# Mutations in a nanobody designed against a regulator of nucleoside diphosphate kinase

The target was the regulator of nucleoside diphosphate kinase from Cyclobacterium.

Target sequence: MIPLIKTSDADAIFSTINELTPEEKTKEVRQLVSEIQHAKKVTDASMPRKVIQLNSYFEAKFEKNEQLIAMTLVLPKAADLEANRLSLFSPLGVALIGYKEGDRVEWPLPVGRRIIQILKVKNPETVPAS

Starting nanobody, numbered sequentially along the chain: QGQLVESGGGLVQPGGSLRLSCADAGSFFDIFAMGWYRQAPGKERELVARITIDGSTYYADFVKGRFTISRDNAKSTLYLQMNSLKPEDTAMYYCAKLAGNYDSQEGAYWGQGTRVTVSA

Predicted structure:
Amino acid sequence: MIPLIKTSDADAIFSTINELTPEEKTKEVRQLVSEIQHAKKVTDASMPRKVIQLNSYFEAKFEKNEQLIAMTLVLPKAADLEANRLSLFSPLGVALIGYKEGDRVEWPLPVGRRIIQILKVKNPETVPAS
Amino acid sequence: QGQLVESGGGLVQPGGSLRLSCADAGSFFDIFAMGWYRQAPGKERELVARITIDGSTYYADFVKGRFTISRDNAKSTLYLQMNSLKPEDTAMYYCAKLAGNYDSQEGAYWGQGTRVTVSA
């Protein structure tokens, strides 16, 4: 599966990464750079409605676990776990960006692979993601 | 998200040891980086130690090898083993589930804290 990345999101993400110190450029950030470089880039107007992008609300679960993950994917400065806003630069955020509702995403963890099922994606109907 | 409940604090003499625990009653403990922070009265909250989902650890300079952070994903519990305690370690100690990057307490989910007092 090849993730879809909106060009305005790619620009915002790289701008954020360029401001990071070397210490802040974790392996997750490096993985994100590689994934965006290999992703299919689409214009904002062509971005499908059910793809996880910046500011998406998503619901997902691990394949062996019925507990629901329900969060909004944001850039690090907007992260707030009490409000269920997950940083894109987290391991989970990097795993999910660019995948769509109904996708089964393999998440390689240090101790083994896990499958995440994307159950729901909600994006604004008519406006670009900010 | 769940609740984080710290325990293990108390009164101890200088040079003593304490083991702090933080139980995550919620889901998804194993997919978040975790940290211990502390706040003395009138001071800003400061990082003590941080541990990633793959087990890499980071310590504040003042720790100087005296503390060890660890996690048990099967028990959804974070630990801080504190040895060679000094009076300046007196503070409220907080468990934190970190929002995303490994360095930021902004956006973290916090426990209510456990008090550590080091005095003669």
């Amino acid at each position: 599966m090849i993730p879809l990345i909106k060009t305005s999101d790619a620009d915002a993400i790289f701008s954020t990464i360029n401001e990071l110190t070397p210490e802040e450029k974790t392996k997750e950030v490096r993985q994100l750079v590689s994934e965006i470089q290999h992703a299919k880039k689409v214009t904002d107007a062509s971005m499908p409605r059910k793809v996880i992008q910046l500011n998406s609300y998503f619901e997902a679960k691990f394949e062996k676990n019925e507990q629901l993950i329900a969060m909004t994917l944001v850039l690090p400065k907007a992260a707030d776990l009490e409000a269920n806003r997950l940083s894109l630069f987290s391991p989970l955020g990097v795993a999910l960006i660019g995948y769509k509702e109904g996708d089964r995403v393999e998440w390689p963890l240090p101790v083994g692979r896990r499958i995440i099922q994307i159950l729901k994606v909600k994006n604004p109907e008519t406006v670009p993601a900010s | 998200q769940g609740q984080l409940v710290e325990s293990g604090g108390g009164l101890v003499q200088p040079g003593g040891s304490l083991r702090l625990s933080c139980a995550d009653a919620g889901s998804f403990f194993d997919i978040f980086a975790m940290g211990w922070y502390r706040q003395a009265p009138g001071k800003e909250r400061e990082l003590v130690a941080r541990i990633t989902i793959d087990g890499s650890t980071y310590y504040a300079d003042f720790v100087k090898g005296r503390f060890t952070i660890s996690r048990d994903n099967a028990k959804s519990t974070l630990y801080l083993q504190m040895n060679s305690l000094k009076p300046e370690d007196t503070a409220m100690y907080y468990c934190a589930k970190l929002a995303g990057n490994y360095d930021s307490q902004e956006g973290a989910y916090w426990g209510q804290g456990t008090r550590v007092t080091v005095s003669a």

All structures and outcomes described here were predicted computationally, and none was measured experimentally.

## 1. D30F

For the D30F variant, predicted affinity rose relative to the starting nanobody. In CDR1, D30 had formed a salt bridge with target R114, whereas F30 rested against target F62 and L109. Binder I53 also gained contact with target W107. Covering this hydrophobic patch was probably worth more than the ion pair, and the design became the baseline.

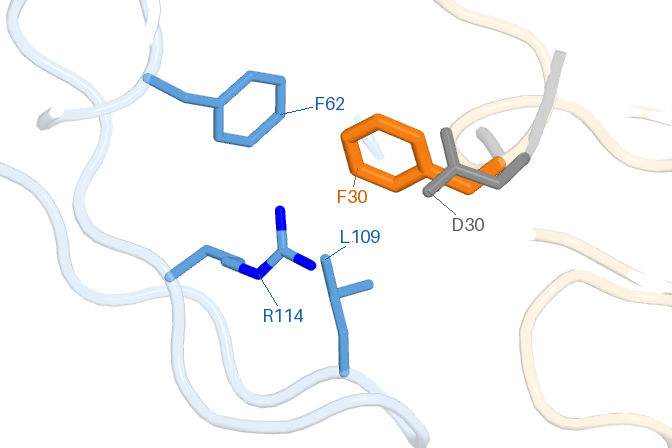
D30F beside target F62, L109 and R114, with the old side chain in gray, the new one in orange and target residues in blue. Here and below, any dashes link polar atoms that lie close in one sampled model; the description keeps to bonds found in a majority of the models.

## 2. A99D

The sequence containing A99D was predicted to bind far more loosely than the baseline. In CDR3, A99 had touched target L81. D99 kept that contact, reached target L86 and S87, and hydrogen-bonded to the S87 backbone, but binder F32 lost target M71. Burying a carboxylate beside leucines plausibly cost more than the hydrogen bond returned. The mutation was dropped.

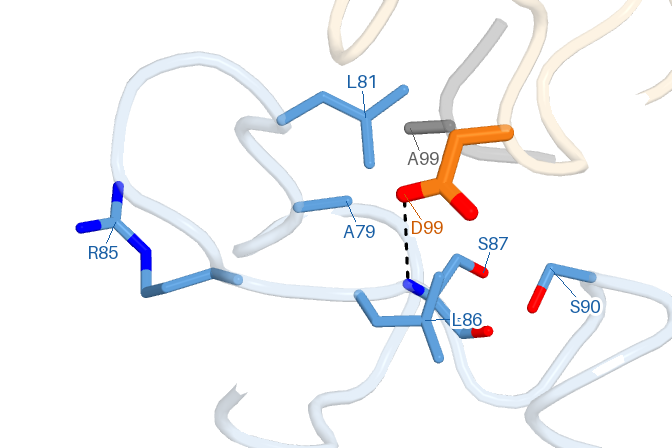
A99D with target L81, L86, S87 and nearby residues.

## 3. S56R and N101E

With S56R and N101E together, modelled binding improved over the baseline. In CDR2, S56 had lacked a stable partner; R56 formed a salt bridge with target E28 and lay against the like-charged target K27. In CDR3, E101 lost the hydrogen bond from N101 to target E28, stayed against that acidic residue and added contact with target P91. The new salt bridge may have outweighed the repulsions, although neither mutation was tested alone. Both entered the baseline.

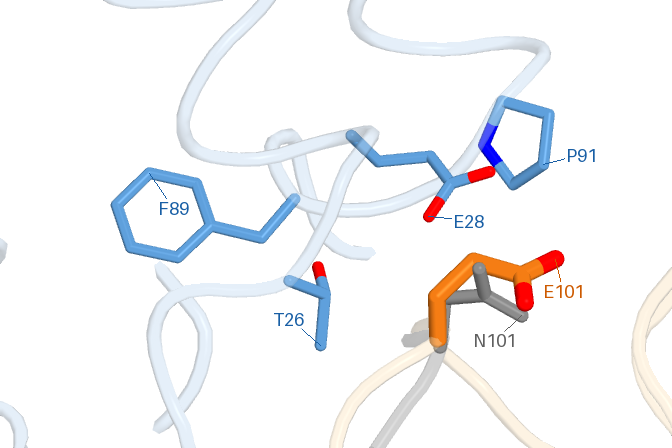
N101E with target T26, E28, F89 and P91.

## 4. D54W and E101W

The variant carrying D54W and E101W was predicted to bind about as tightly as the baseline. In CDR2, W54 exchanged a salt bridge with target K27 for packing against target P108, L109 and P110. W101 removed the charge opposition with target E28, extended to V29, L32, F89, S90 and V94, and made a backbone hydrogen bond with F89. Binder R56 stopped packing against target K27. Gains and losses may have cancelled, and neither mutation was kept.

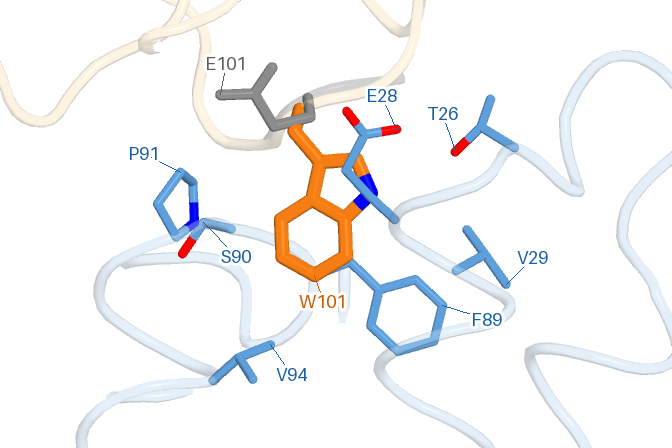
E101W among target E28, V29, F89, S90, P91 and V94.

## 5. Y102H

With Y102H installed, the nanobody was an equivalent binder in the predictions. In CDR3, Y102 had contacted target E24 and F89, while histidine retained only E24. This suggested that the contact with F89 contributed little. The baseline kept tyrosine.

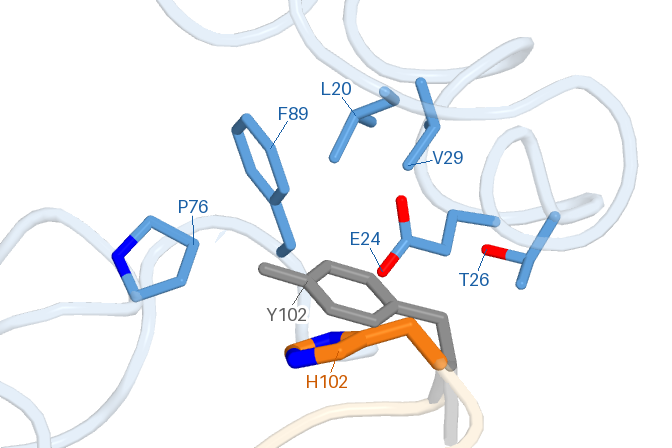
Y102H with target E24, T26, F89 and their neighbors.

## 6. D54E

For the D54E variant, computed affinity stayed level with the baseline. Glutamate preserved the salt bridge to target K27 and packed against K27 and P110, but its charge lay near target E28. Binder E106 also gained contact with target K77. Repulsion may have offset the added packing, and D54 was retained.

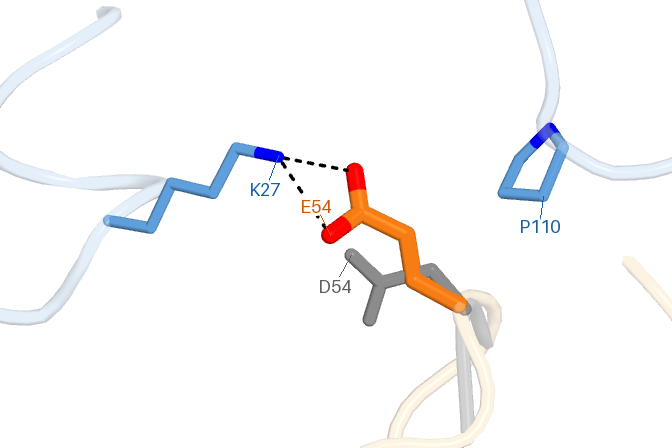
D54E beside target K27 and P110.

## 7. F32V

The sequence containing F32V was predicted to bind much more loosely than the baseline. The CDR1 phenylalanine had lain against target M71 and L81, whereas valine only grazed L81. Binder K97 and A99 also lost L81, although binder S27 gained target Q67. Valine was apparently too short to support the hydrophobic cluster around L81, and it was not adopted.

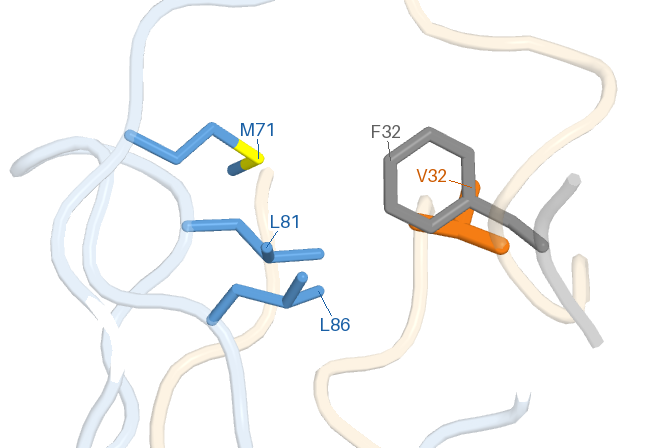
F32V facing target M71, L81 and L86.

## 8. E106M

After E106M, modelled binding remained essentially unchanged. In CDR3, E106 had made only glancing contact with target A79, and methionine lay against target K77 instead. Neither the charge nor the new packing seemed to matter much here, so the baseline stood.

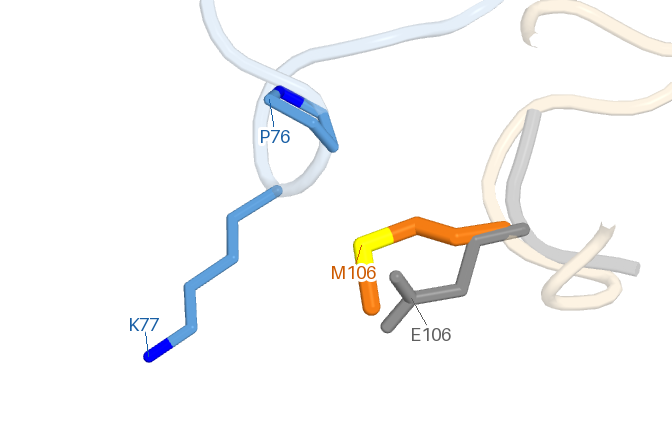
E106M near target P76 and K77.

## 9. F28Y and F32Y

The variant carrying F28Y and F32Y was expected to bind about as tightly as the baseline. In CDR1, Y28 kept target F62, Q67 and I69, lost L68, and hydrogen-bonded to N65 and the Q67 backbone. Y32 contacted target M71 and L81, as phenylalanine had. The hydrogen bonds may only have repaid the cost of removing polar groups from water. Neither mutation was carried forward.

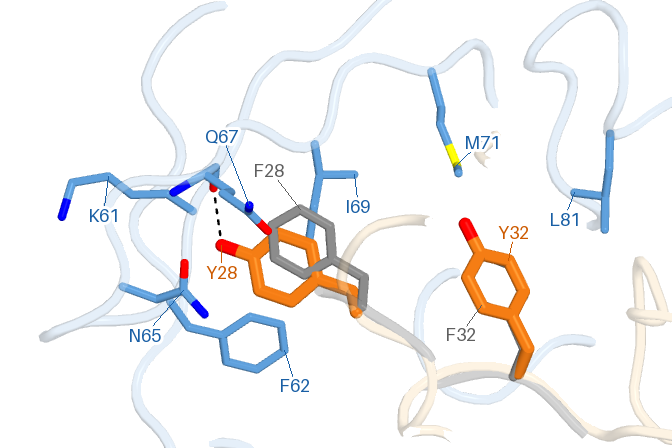
F28Y and F32Y with target F62, N65, Q67, I69, M71 and L81.

## 10. I31W

With I31W installed, the nanobody was predicted to be an inferior binder. In CDR1, I31 had fitted against target F62 and W107. Tryptophan kept both and reached target P91, L92 and I116, while binder D54 gained target P110. However, binder F28 lost target Q67 and L68, suggesting that the bulky indole disturbed neighboring packing. The baseline kept I31.

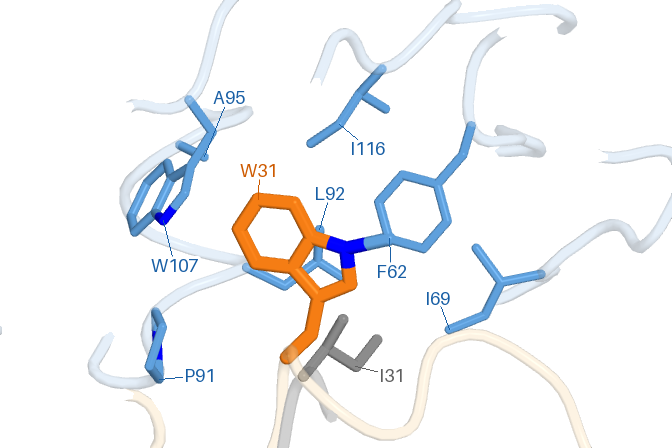
I31W among target F62, P91, L92, W107 and I116.

## 11. F30M

For the F30M variant, predicted affinity fell relative to the baseline. F30 had spanned target F62 and L109, but methionine contacted only F62. Together with design 1, this suggested that a broad ring suited the patch better than either a flexible hydrophobic chain or an acid. F30 stayed.

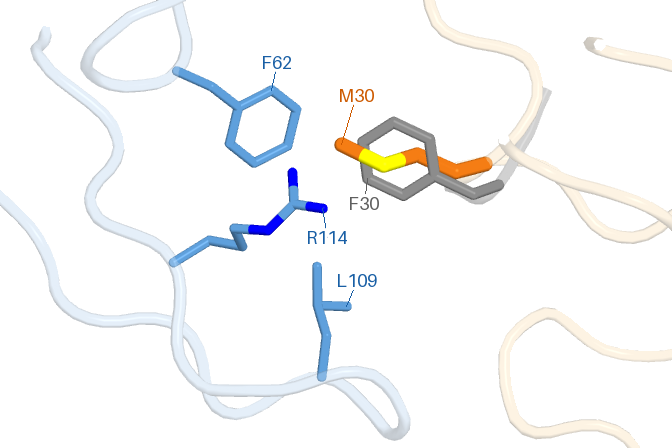
F30M beside target F62, L109 and R114.

## 12. G100N

The sequence containing G100N was predicted to bind more tightly than the baseline. In CDR3, glycine had merely brushed target S87, F89 and S90, whereas asparagine hydrogen-bonded to S87. Binder Y102 gained target T26, while binder F32 and A99 lost target M71 and L81, respectively. Giving S87 a polar partner probably helped to outweigh those losses. G100N joined the baseline.

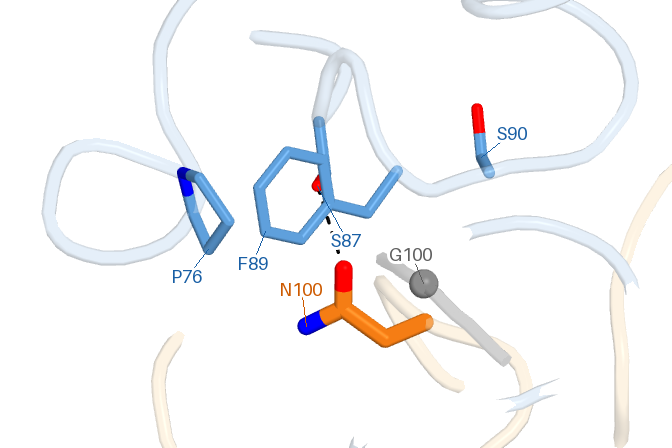
G100N with target P76, S87, F89 and S90.

## 13. F28L and I53Y

With F28L and I53Y together, computed binding improved over the baseline. F28 had contacted target F62, Q67, L68 and I69; leucine kept only I69, and binder S27 picked up Q67. In CDR2, Y53 met target P91 and W107, as isoleucine had. An aromatic ring may fit proline and tryptophan surfaces better, but the contacts did not explain the gain or assign it to either mutation. Both were carried forward.

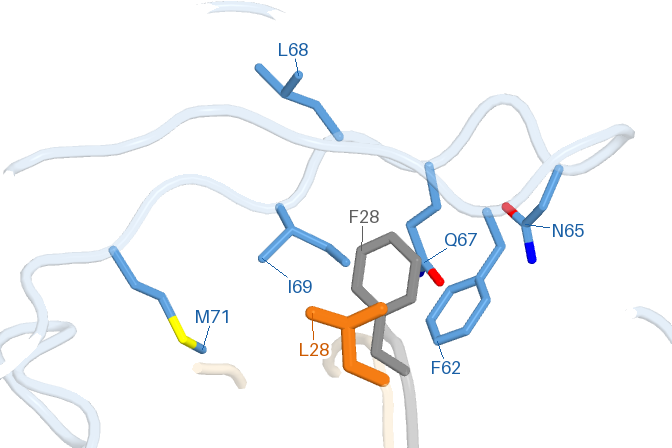
F28L with target F62, Q67, L68, I69 and nearby residues.

## 14. K97Y and N100I

The variant carrying K97Y and N100I was predicted to bind far less tightly than the baseline. In CDR3, K97 had packed against target L81, which tyrosine scarcely reached. Isoleucine at position 100 could not reproduce asparagine's hydrogen bond and hardly met target S87. Either loss, or both, could have caused the decline, and the pair was discarded.

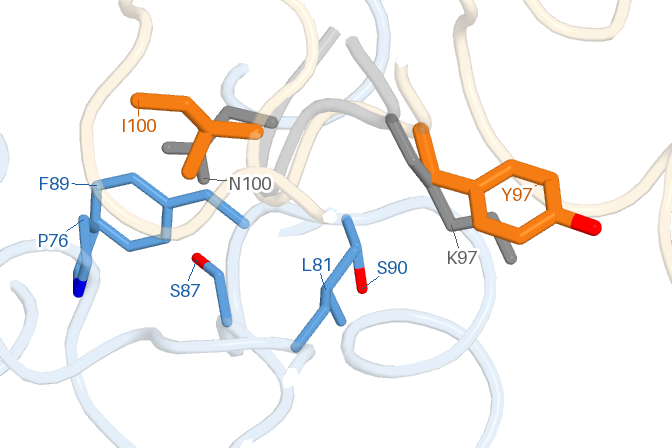
K97Y and N100I with target P76, L81, S87, F89 and S90.

## 15. R56H and L98I

With R56H and L98I installed, the nanobody was predicted to be a greatly inferior binder. H56 held no lasting target contact, giving up arginine's salt bridge with target E28 and its packing against K27. In CDR3, residue 98 only skimmed target L81 before and after. The lost salt bridge was the more evident explanation, although a β-branched isoleucine could also have altered the loop. Neither mutation was kept.

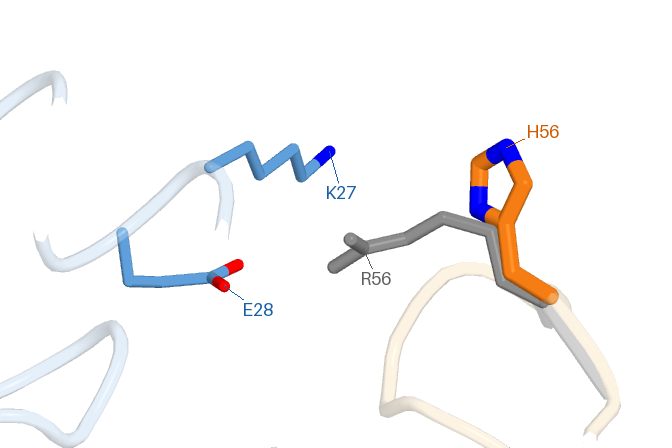
R56H near target K27 and E28.

## 16. G107V

For the G107V variant, predicted affinity fell far below the baseline. In CDR3, G107 had formed a main-chain hydrogen bond with the backbone of target L81. The variant could not be placed reliably on the target, so its contacts were unknown. Valine may have obstructed the close backbone approach or disfavored a conformation accessible to glycine. G107 was retained.

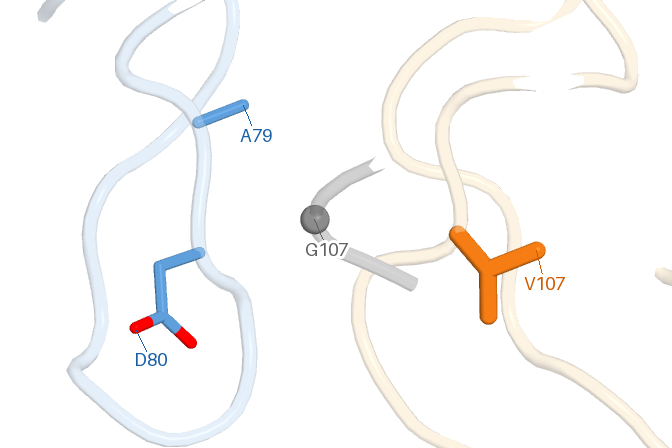
G107V laid onto the earlier design's pose, near target A79 and D80.

## Final design and target preferences

Design 13 was the best overall, carrying F28L, D30F, I53Y, S56R, G100N and N101E. It was predicted to bind far better than the starting nanobody, and its interface was modelled with confidence.

Final sequence: QGQLVESGGGLVQPGGSLRLSCADAGSLFFIFAMGWYRQAPGKERELVARITYDGRTYYADFVKGRFTISRDNAKSTLYLQMNSLKPEDTAMYYCAKLANEYDSQEGAYWGQGTRVTVSA

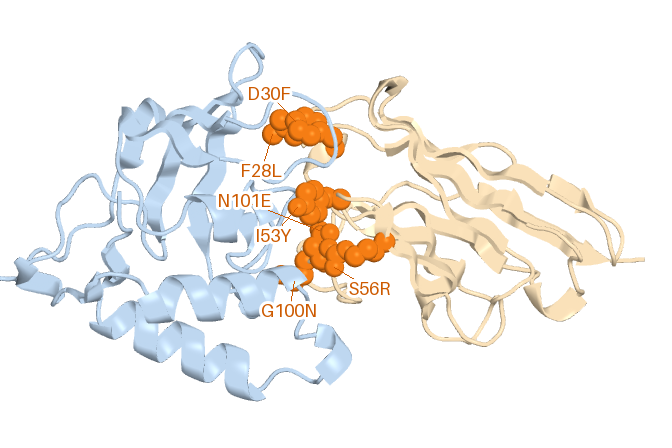
The final complex, with the target in pale blue, the binder in pale orange and side chains differing from the start as orange spheres.

The predictions favored hydrophobic side chains of suitable size in CDR1: phenylalanine at 30 against target F62 and L109, isoleucine at 31 against F62 and W107, and an aromatic ring at 32 beside M71 and L81. Binder L28 and Y53 were favored as a pair, with the former on target I69 and the latter on P91 and W107.

Around these contacts, the preferred design placed binder N100 in a hydrogen bond with target S87 and binder R56, introduced with E101, in a salt bridge with target E28. It held target L81 through the side chain of binder K97 and the backbone of G107. Binder positions 54, 102 and 106 tolerated the substitutions tried, without predicted benefit.

The predictions argued against an acid at binder position 99, tryptophan at 31, methionine at 30, valine at 32 or 107, and the paired changes that removed R56 or K97 and N100. Additional contacts alone did not reliably improve predicted binding; matching each side chain's size and polarity to its patch of target appeared to matter more.